User: How can a small helical binder grip a helical surface where greasy side chains lie among polar and charged ones? The target is an orphan protein from Pseudoalteromonas, possibly just one domain of it, and the binder is an 83-residue minibinder.

Target sequence: MSSDKNILNLTNSEMTVLISALALAESRYISDIQLFEANLDLSSIPQPEFTKALISYKERLSICESLSQKLINLPMTLKASK

Starting binder: DIEEIKKAIKYLKKLIEELEESDDQETKNLGKVLKKNVKFSEKAVEELEESEDEEDEEARAYIASLFGQSISMLIDAIIWLKQ

A model of the two together, with the target as the first chain:
């Protein structure tokens, strides 16, 4: 168990929806990051607020990737606990 | 049962290839994300197949059901996106 104090009871349908929603969010974050990086490359003067947004999006993408892996690996975790 | 899951993964891989061939970058990126998810599912199926032990039949059926639902959801999402 991670150090989190929140515990969720998720149905199989809820798990399935979460995996799908996370995949869509990851795709969107990847696309947004690509757009931001292209705009930074075109600018001769970096804008601090665009840089902060890019860092935030990369952090959110990383969190989504971690959550996706945890959910996809959950059946293996349940097997190991038996 | 495991063979049905393997067939679904093969079908899902074909759908993902179509996503990666899209002209839309967001659709291509979705294909990349789903491809990674499929690789984890393949690894899990291999481990499930190696642990076919009747002592764990109920747990194995539950885990297979979770994989089946996850794969079904990914297929449905791809079909919806192709509309």
């Amino acid at each position: 168990m991670s150090s989190d104090k929140n515990i969720l009871n998720l149905t199989n349908s809820e798990m399935t929806v979460l995996i799908s929603a996370l995949a869509l969010a990851e795709s969107r974050y990847i696309s947004d990051i690509q757009l931001f990086e292209a705009n930074l490359d075109l600018s001769s003067i970096p804008q601090p607020e665009f840089t902060k947004a890019l860092i935030s999006y990369k952090e959110r993408l990383s969190i989504c990737e971690s959550l996706s892996q945890k959910l996809i690996n959950l059946p293996m975790t349940l097997k190991a606990s038996k | 049962d495991i063979e049905e899951i393997k067939k679904a993964i093969k079908y899902l891989k074909k759908l993902i290839e179509e996503l990666e061939e899209s002209d839309d970058q967001e659709t291509k990126n979705l294909g990349k994300v789903l491809k990674k998810n499929v690789k984890f599912s393949e690894k899990a199926v291999e481990e499930l197949e190696e642990s076919e032990d009747e002592e764990d039949e109920e747990a194995r059926a539950y885990i297979a059901s979770l994989f089946g639902q996850s794969i079904s959801m990914l297929i449905d999402a791809i079909i919806w996106l192709k509309q």

Reply: It has to cover nonpolar patches while finding partners for the polar groups it buries. Here the binder's second and third helices face the target. All the structures and outcomes are computed, and only experiments could confirm them.

User: The first step changes binder asparagine 37 to glutamine. What happens?

Reply: The substitution is predicted to impair binding. Asn37 rests against target Ile72, whereas the variant has no reliable placement. The amide is the same, so the extra methylene may be hard to fit.

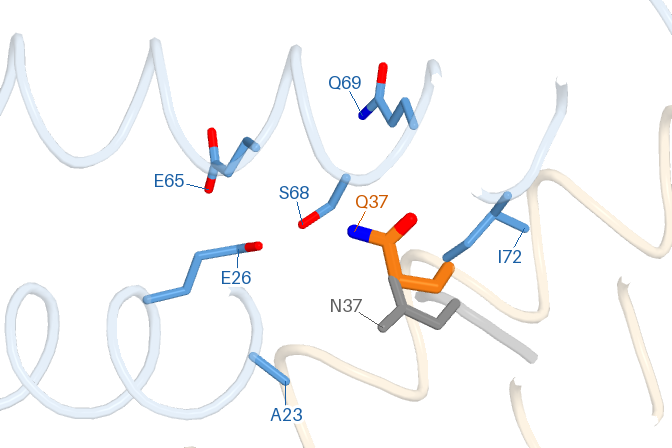
Asparagine 37 to glutamine near target Ser68 and Ile72, with the old side chain gray, the new one orange and target residues blue. Each close-up shows one of several predicted models, with close polar atoms joined by dashes; the discussion ignores those that don't recur across predictions.

User: And serine 65 to asparagine?

Reply: That is predicted to be neutral. Neither side chain, on the third helix, keeps a steady hold on the target, although binder Ile63 loses contact with target Lys79. The starting design remains the running best.

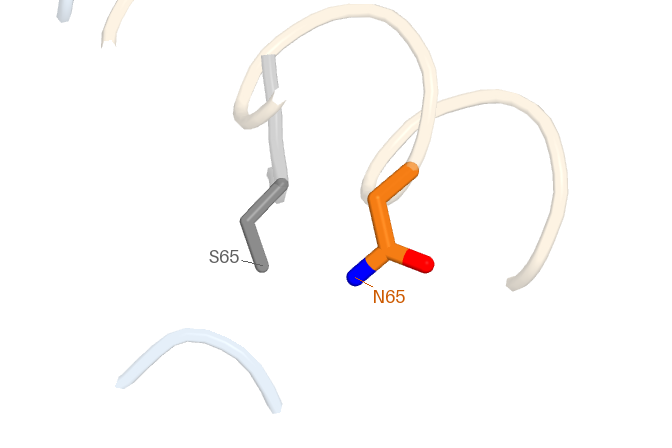
Serine 65 to asparagine, with the old binder laid onto the new pose and no target residue close enough to draw.

User: What about leucine 30 to tyrosine, lysine 36 to arginine and leucine 66 to phenylalanine together?

Reply: They are predicted to improve binding, and all are carried forward. Tyr30 keeps the leucine's contacts with target Ala23 and Ser27 and adds Leu24. Arg36 moves the salt bridge from target Glu65 to target Glu26. Leu66 meets only target Pro75, while Phe66 also reaches Asn12, Met15 and Ile19. The rings plausibly cover more nonpolar surface, but no one substitution can take the credit.

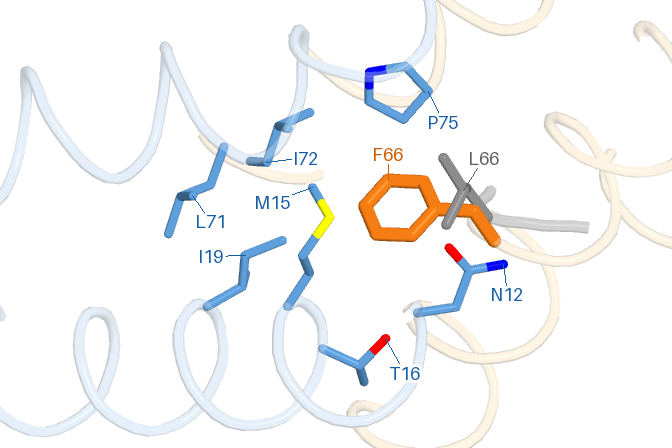
Leucine 66 to phenylalanine among target Asn12, Met15, Ile19 and Pro75.

User: Next, glutamate 47 to aspartate?

Reply: It is level with the running best by the score and is not kept. Glu47 only grazes target Met76, and the shorter acid has no lasting contact, so there seems little to lose.

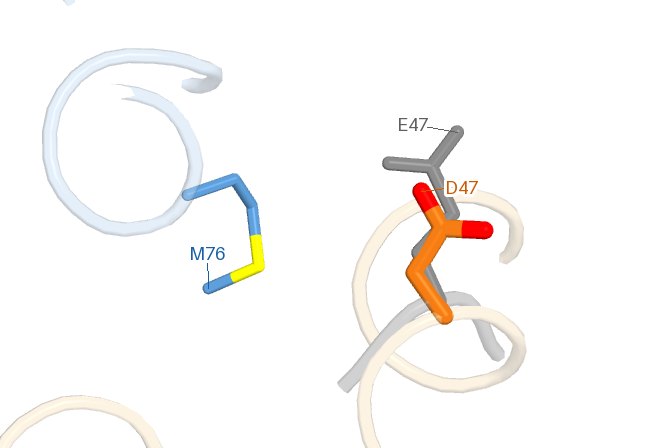
Glutamate 47 to aspartate beside target Met76.

User: Tyrosine 30 to lysine, glutamates 54 and 55 to aspartate, and isoleucine 63 to leucine?

Reply: This set is expected to hurt badly. No dependable complex emerges. In the running best, the two loop glutamates have no steady partner, Ile63 lies against target Pro75 and Lys79, and Tyr30 covers target Ala23 and Leu24. Putting a charge on that greasy patch is one suspect, though it is not isolated.

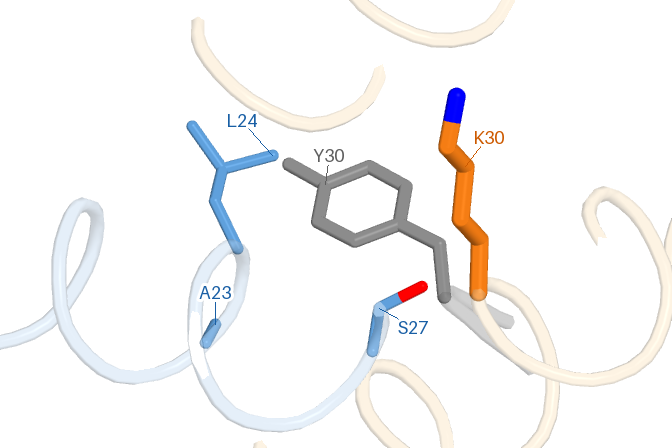
Tyrosine 30 to lysine near target Ala23, Leu24 and Ser27.

User: How about arginine 36 to valine, glutamate 47 to glycine, glutamate 54 to serine and serine 70 to proline?

Reply: The combination is predicted to be strongly deleterious, and its docking is uncertain. Valine cannot replace the salt bridge to target Glu26, nor proline the serine's hydrogen bond to target Thr16. Glycine and proline also tend to destabilize helices, so several causes are possible.

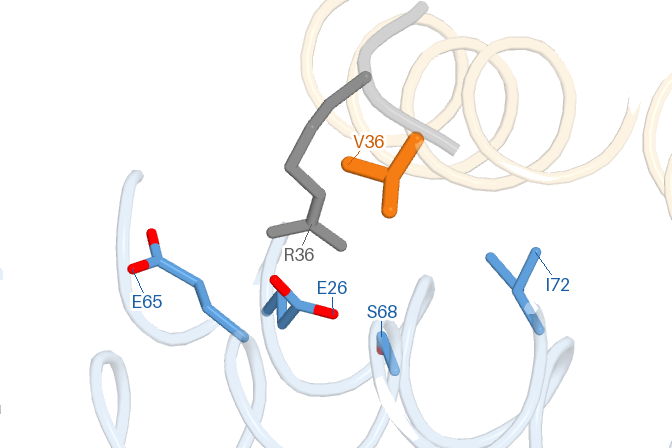
Arginine 36 to valine near target Glu26 and Glu65, with the variant laid onto the earlier pose.

User: What does phenylalanine 40 to glutamine do?

Reply: It is predicted to improve binding greatly and joins the running best. Phe40, on the second helix, leans on target Gln69 and Ile72. Gln40 keeps both contacts and adds hydrogen bonds to the Gln69 backbone and to target Asn73. An amide probably suits this partly polar spot because it can pair with groups that a ring only covers.

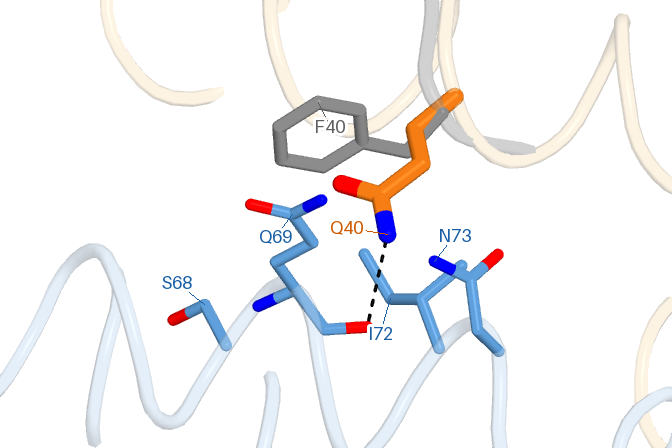
Phenylalanine 40 to glutamine among target Gln69, Ile72 and Asn73.

User: And binder glutamate 26 to glutamine?

Reply: The predicted effect is neutral, so glutamate stays. The salt bridge to target Arg28 goes, while Gln26 hydrogen-bonds to target Ser27 and Ser31. These polar contacts may be a roughly even trade.

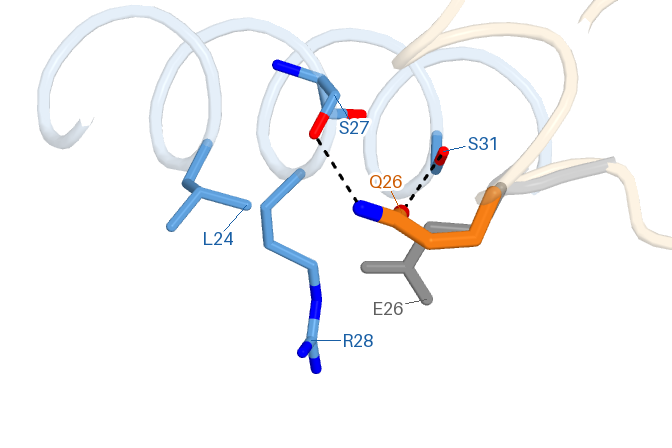
Glutamate 26 to glutamine near target Ser27, Arg28 and Ser31.

User: Alanine 44 to isoleucine?

Reply: This one is inferior by the score. Ala44 just brushes target Met76, whereas Ile44 presses against Ile72, Asn73 and Met76. The added contacts do not explain the decline, though the branched side chain might crowd the interface.

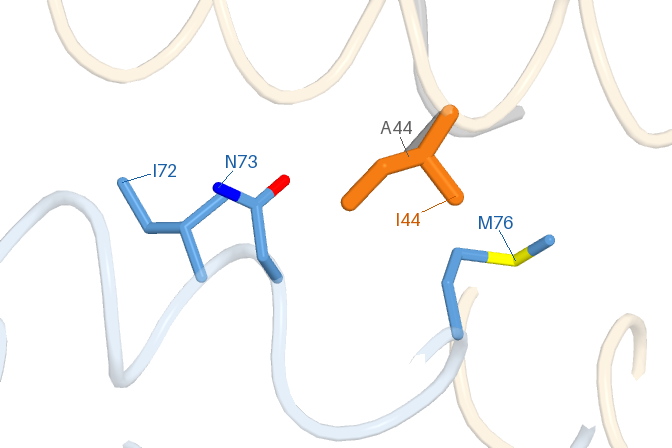
Alanine 44 to isoleucine facing target Ile72, Asn73 and Met76.

User: What about asparagine 29 to aspartate?

Reply: It is predicted to impair binding severely. Asn29, on the second helix, sits against target Ile30 and hydrogen-bonds to Ser31 and Gln34, but the variant cannot be placed with confidence. Aspartate has nearly the same shape, which suggests that the new charge or the lost hydrogen-bond donor is responsible.

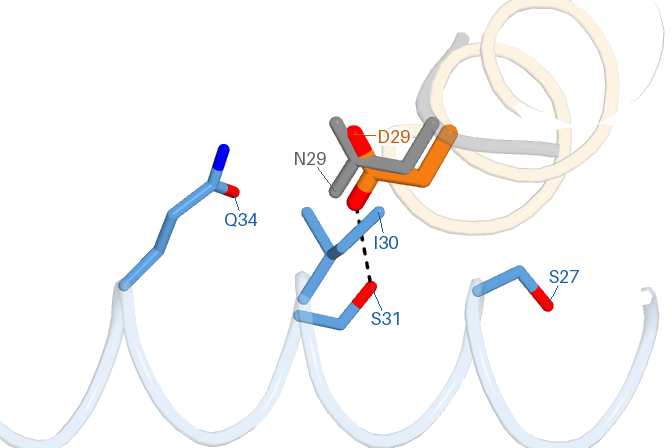
Asparagine 29 to aspartate near target Ile30, Ser31 and Gln34.

User: And asparagine 29 to tyrosine?

Reply: Tyrosine is expected to hurt a great deal too, again leaving the arrangement unresolved. A large ring probably cannot reproduce the amide's short hydrogen bonds. Both results point to a need for a compact, neutral polar group.

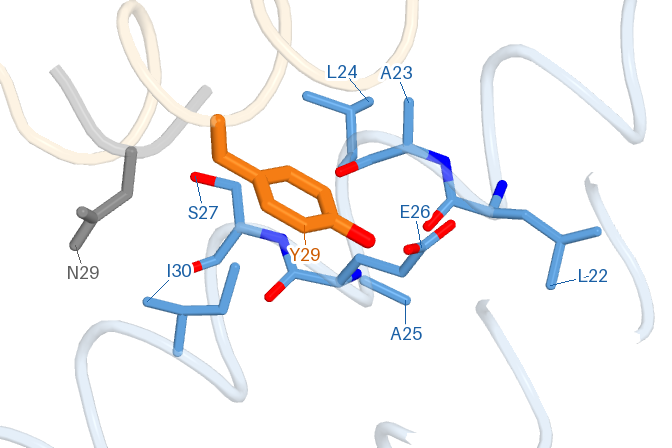
Asparagine 29 to tyrosine near target Ser27 and Ile30, with the variant laid onto the earlier pose.

User: Glutamine 25 to asparagine, tyrosine 62 to tryptophan and phenylalanine 66 to tryptophan?

Reply: The trio is far inferior by the score. Asn25 gains a hydrogen bond to target Gln34, but Trp62 gives up the tyrosine's bond to target Asn12 and lies against Met15 and Pro75. Trp66 leaves target Asn12, Met15 and Ile19, keeping Pro75 and reaching Met76 and the Ile72 backbone. Binder Ile63 also loses its contacts, so the bulkier rings may displace the third helix.

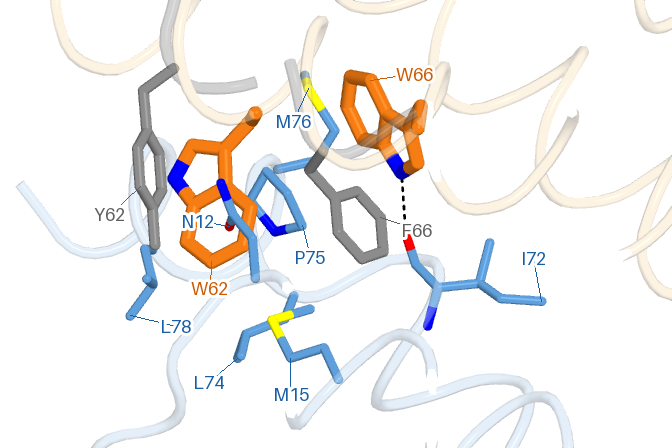
Phenylalanine 66 and tyrosine 62 to tryptophan near target Asn12, Met15, Pro75 and Met76.

User: What of glutamate 26 to glutamine, valine 33 to asparagine and serine 70 to histidine?

Reply: Together they are predicted to be highly deleterious, with no trustworthy model of the complex. Gln26 is neutral alone, so suspicion falls on the other two. Asn33 replaces a nonpolar side chain lying against target Ala23 and Glu26, and His70 adds a polar ring where serine skims target Thr16.

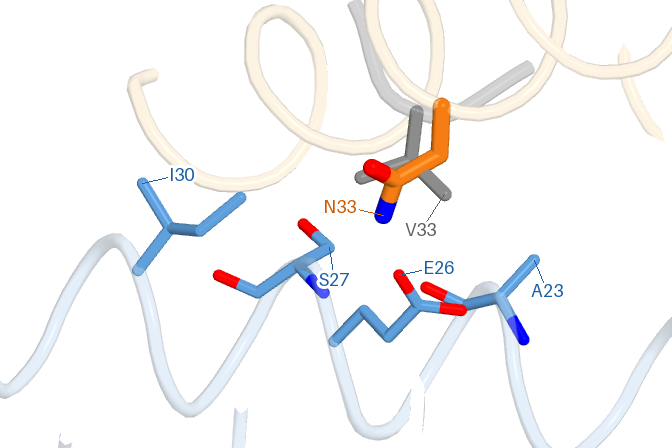
Valine 33 to asparagine near target Ala23 and Glu26, with the variant laid onto the earlier pose.

User: Alanine 59 to glutamate?

Reply: This is expected to help, and it is carried forward. Ala59, on the third helix, has no stable contact, while Glu59 reaches target Lys79. No salt bridge appears at this step, but a long acidic side chain plausibly suits the target's lysine-bearing end.

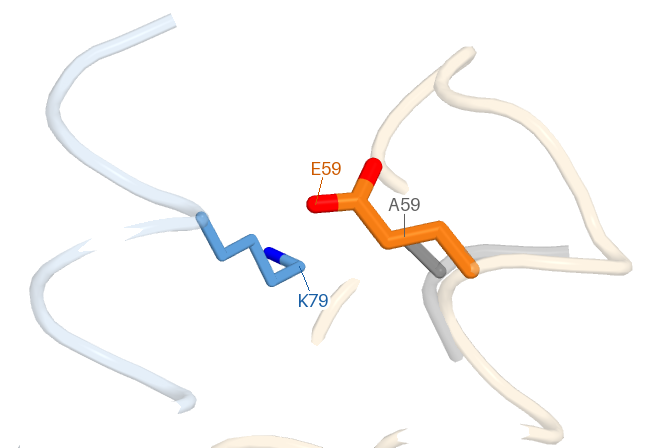
Alanine 59 to glutamate beside target Lys79.

User: Glutamine 25 to glutamate, glutamate 26 to valine and alanine 44 to proline?

Reply: These are predicted to impair binding sharply. Glu25 stays marginal, and Val26 loses the salt bridge to target Arg28 and the backbone hydrogen bond to Ser27. Pro44 meets target Met76 but may distort the second helix, and nearby binder Gln40 loses its bond to the target Gln69 backbone. Their shares cannot be separated.

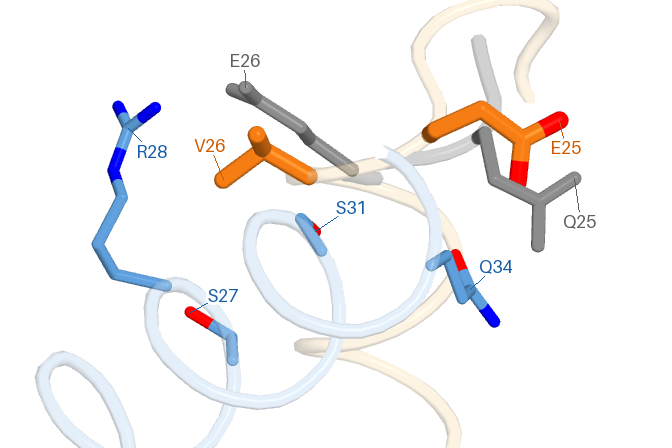
Glutamate 26 to valine and glutamine 25 to glutamate near target Ser27, Arg28, Ser31 and Gln34.

User: Aspartate 56 to proline, phenylalanine 67 to tyrosine, serine 70 to leucine and alanine 77 to asparagine?

Reply: This group is predicted to be beneficial and becomes the running best. Phe67 hardly reaches target Ile72, whereas Tyr67 hydrogen-bonds to its backbone and nestles against Ile72, Pro75 and Met76. Leu70 covers target Thr16 and Ile19, Asn77 gains a hydrogen bond to target Ser20, and loop position 56 stays out of contact. Although a few contacts elsewhere lapse, the third helix seems better seated, with the credit undivided.

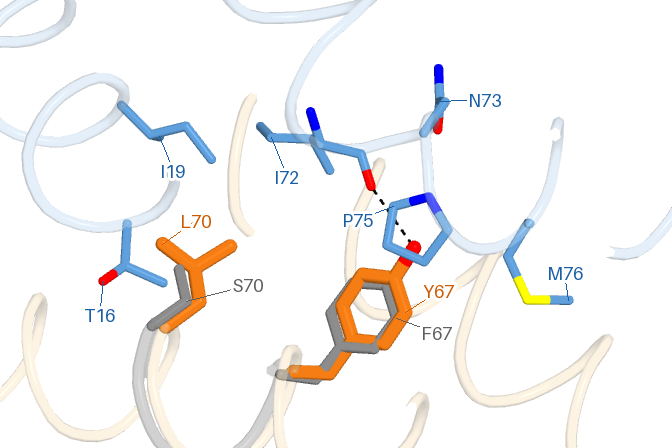
Phenylalanine 67 to tyrosine and serine 70 to leucine against target Thr16, Ile19, Ile72, Pro75 and Met76.

User: Asparagine 29 to glutamate, leucine 34 to isoleucine and phenylalanine 66 to asparagine?

Reply: By the score, the variant is markedly inferior. Glu29 keeps the hydrogen bond to target Gln34 but not to Ser31, and position 34 still only skims target Ala23. Asn66 hydrogen-bonds to target Asn12 but lets go of Met15 and Thr16. Losing either the amide or the ring could account for it.

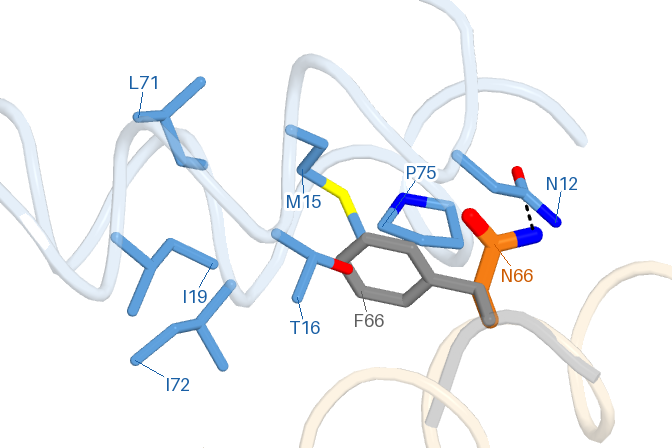
Phenylalanine 66 to asparagine near target Asn12, Met15, Thr16 and Pro75.

User: Tyrosine 30 to phenylalanine, asparagine 37 to histidine, phenylalanine 66 to leucine and leucine 70 to serine?

Reply: They are expected to hurt substantially. Phe30 preserves the tyrosine's contacts, and His37 adds target Ala23 and Glu26. However, Leu66 loses target Thr16, Ser70 scarcely reaches Thr16 and Ile19, and binder Glu55 loses its salt bridge to target Lys79. Thinner nonpolar cover from the third helix is a plausible but unisolated cause.

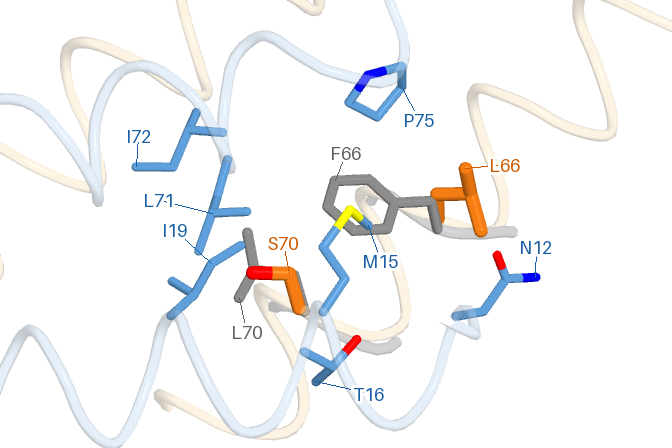
Phenylalanine 66 to leucine and leucine 70 to serine near target Met15, Thr16, Ile19 and Pro75.

User: Which design is best overall, and what does this target want?

Reply: The best comes from step sixteen and is far superior to the start by the score, with a confidently modelled interface. It carries Tyr30, Arg36, Gln40, Pro56, Glu59, Phe66, Tyr67, Leu70 and Asn77.

Final binder: DIEEIKKAIKYLKKLIEELEESDDQETKNYGKVLKRNVKQSEKAVEELEESEDEEPEEERAYIASFYGQLISMLIDNIIWLKQ

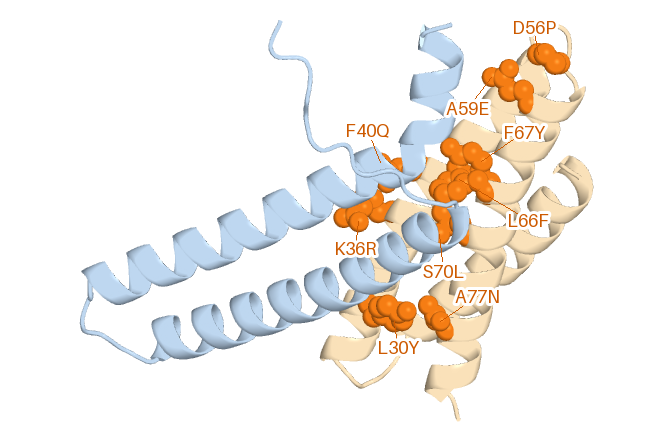
The whole final complex, with the target pale blue, the binder pale orange and side chains that differ from the start as orange spheres.

The predictions favor nonpolar cover bordered by well-fitted polar groups. On the binder, that means a ring at 30 and valine at 33 over target Ala23, and Phe66, Tyr67 and Leu70 across target Met15, Thr16, Ile19, Ile72 and Pro75, although these are never tested singly.

The clearest evidence is for amides: binder Asn29 beside target Ser31 and Gln34, Asn37 against Ile72, and Gln40 by Gln69 and Ile72. Complementary charges also appear favored, with binder Arg36 facing target Glu26 and binder Glu59 near the terminal lysines, where it finally pairs with Lys82.

The predictions disfavor an acid or a ring at binder position 29, glutamine at 37 and isoleucine at 44. With less certainty, since they come in groups, they also argue against prolines within the contact helices, paired tryptophans at 62 and 66, and small or charged replacements over the nonpolar patches.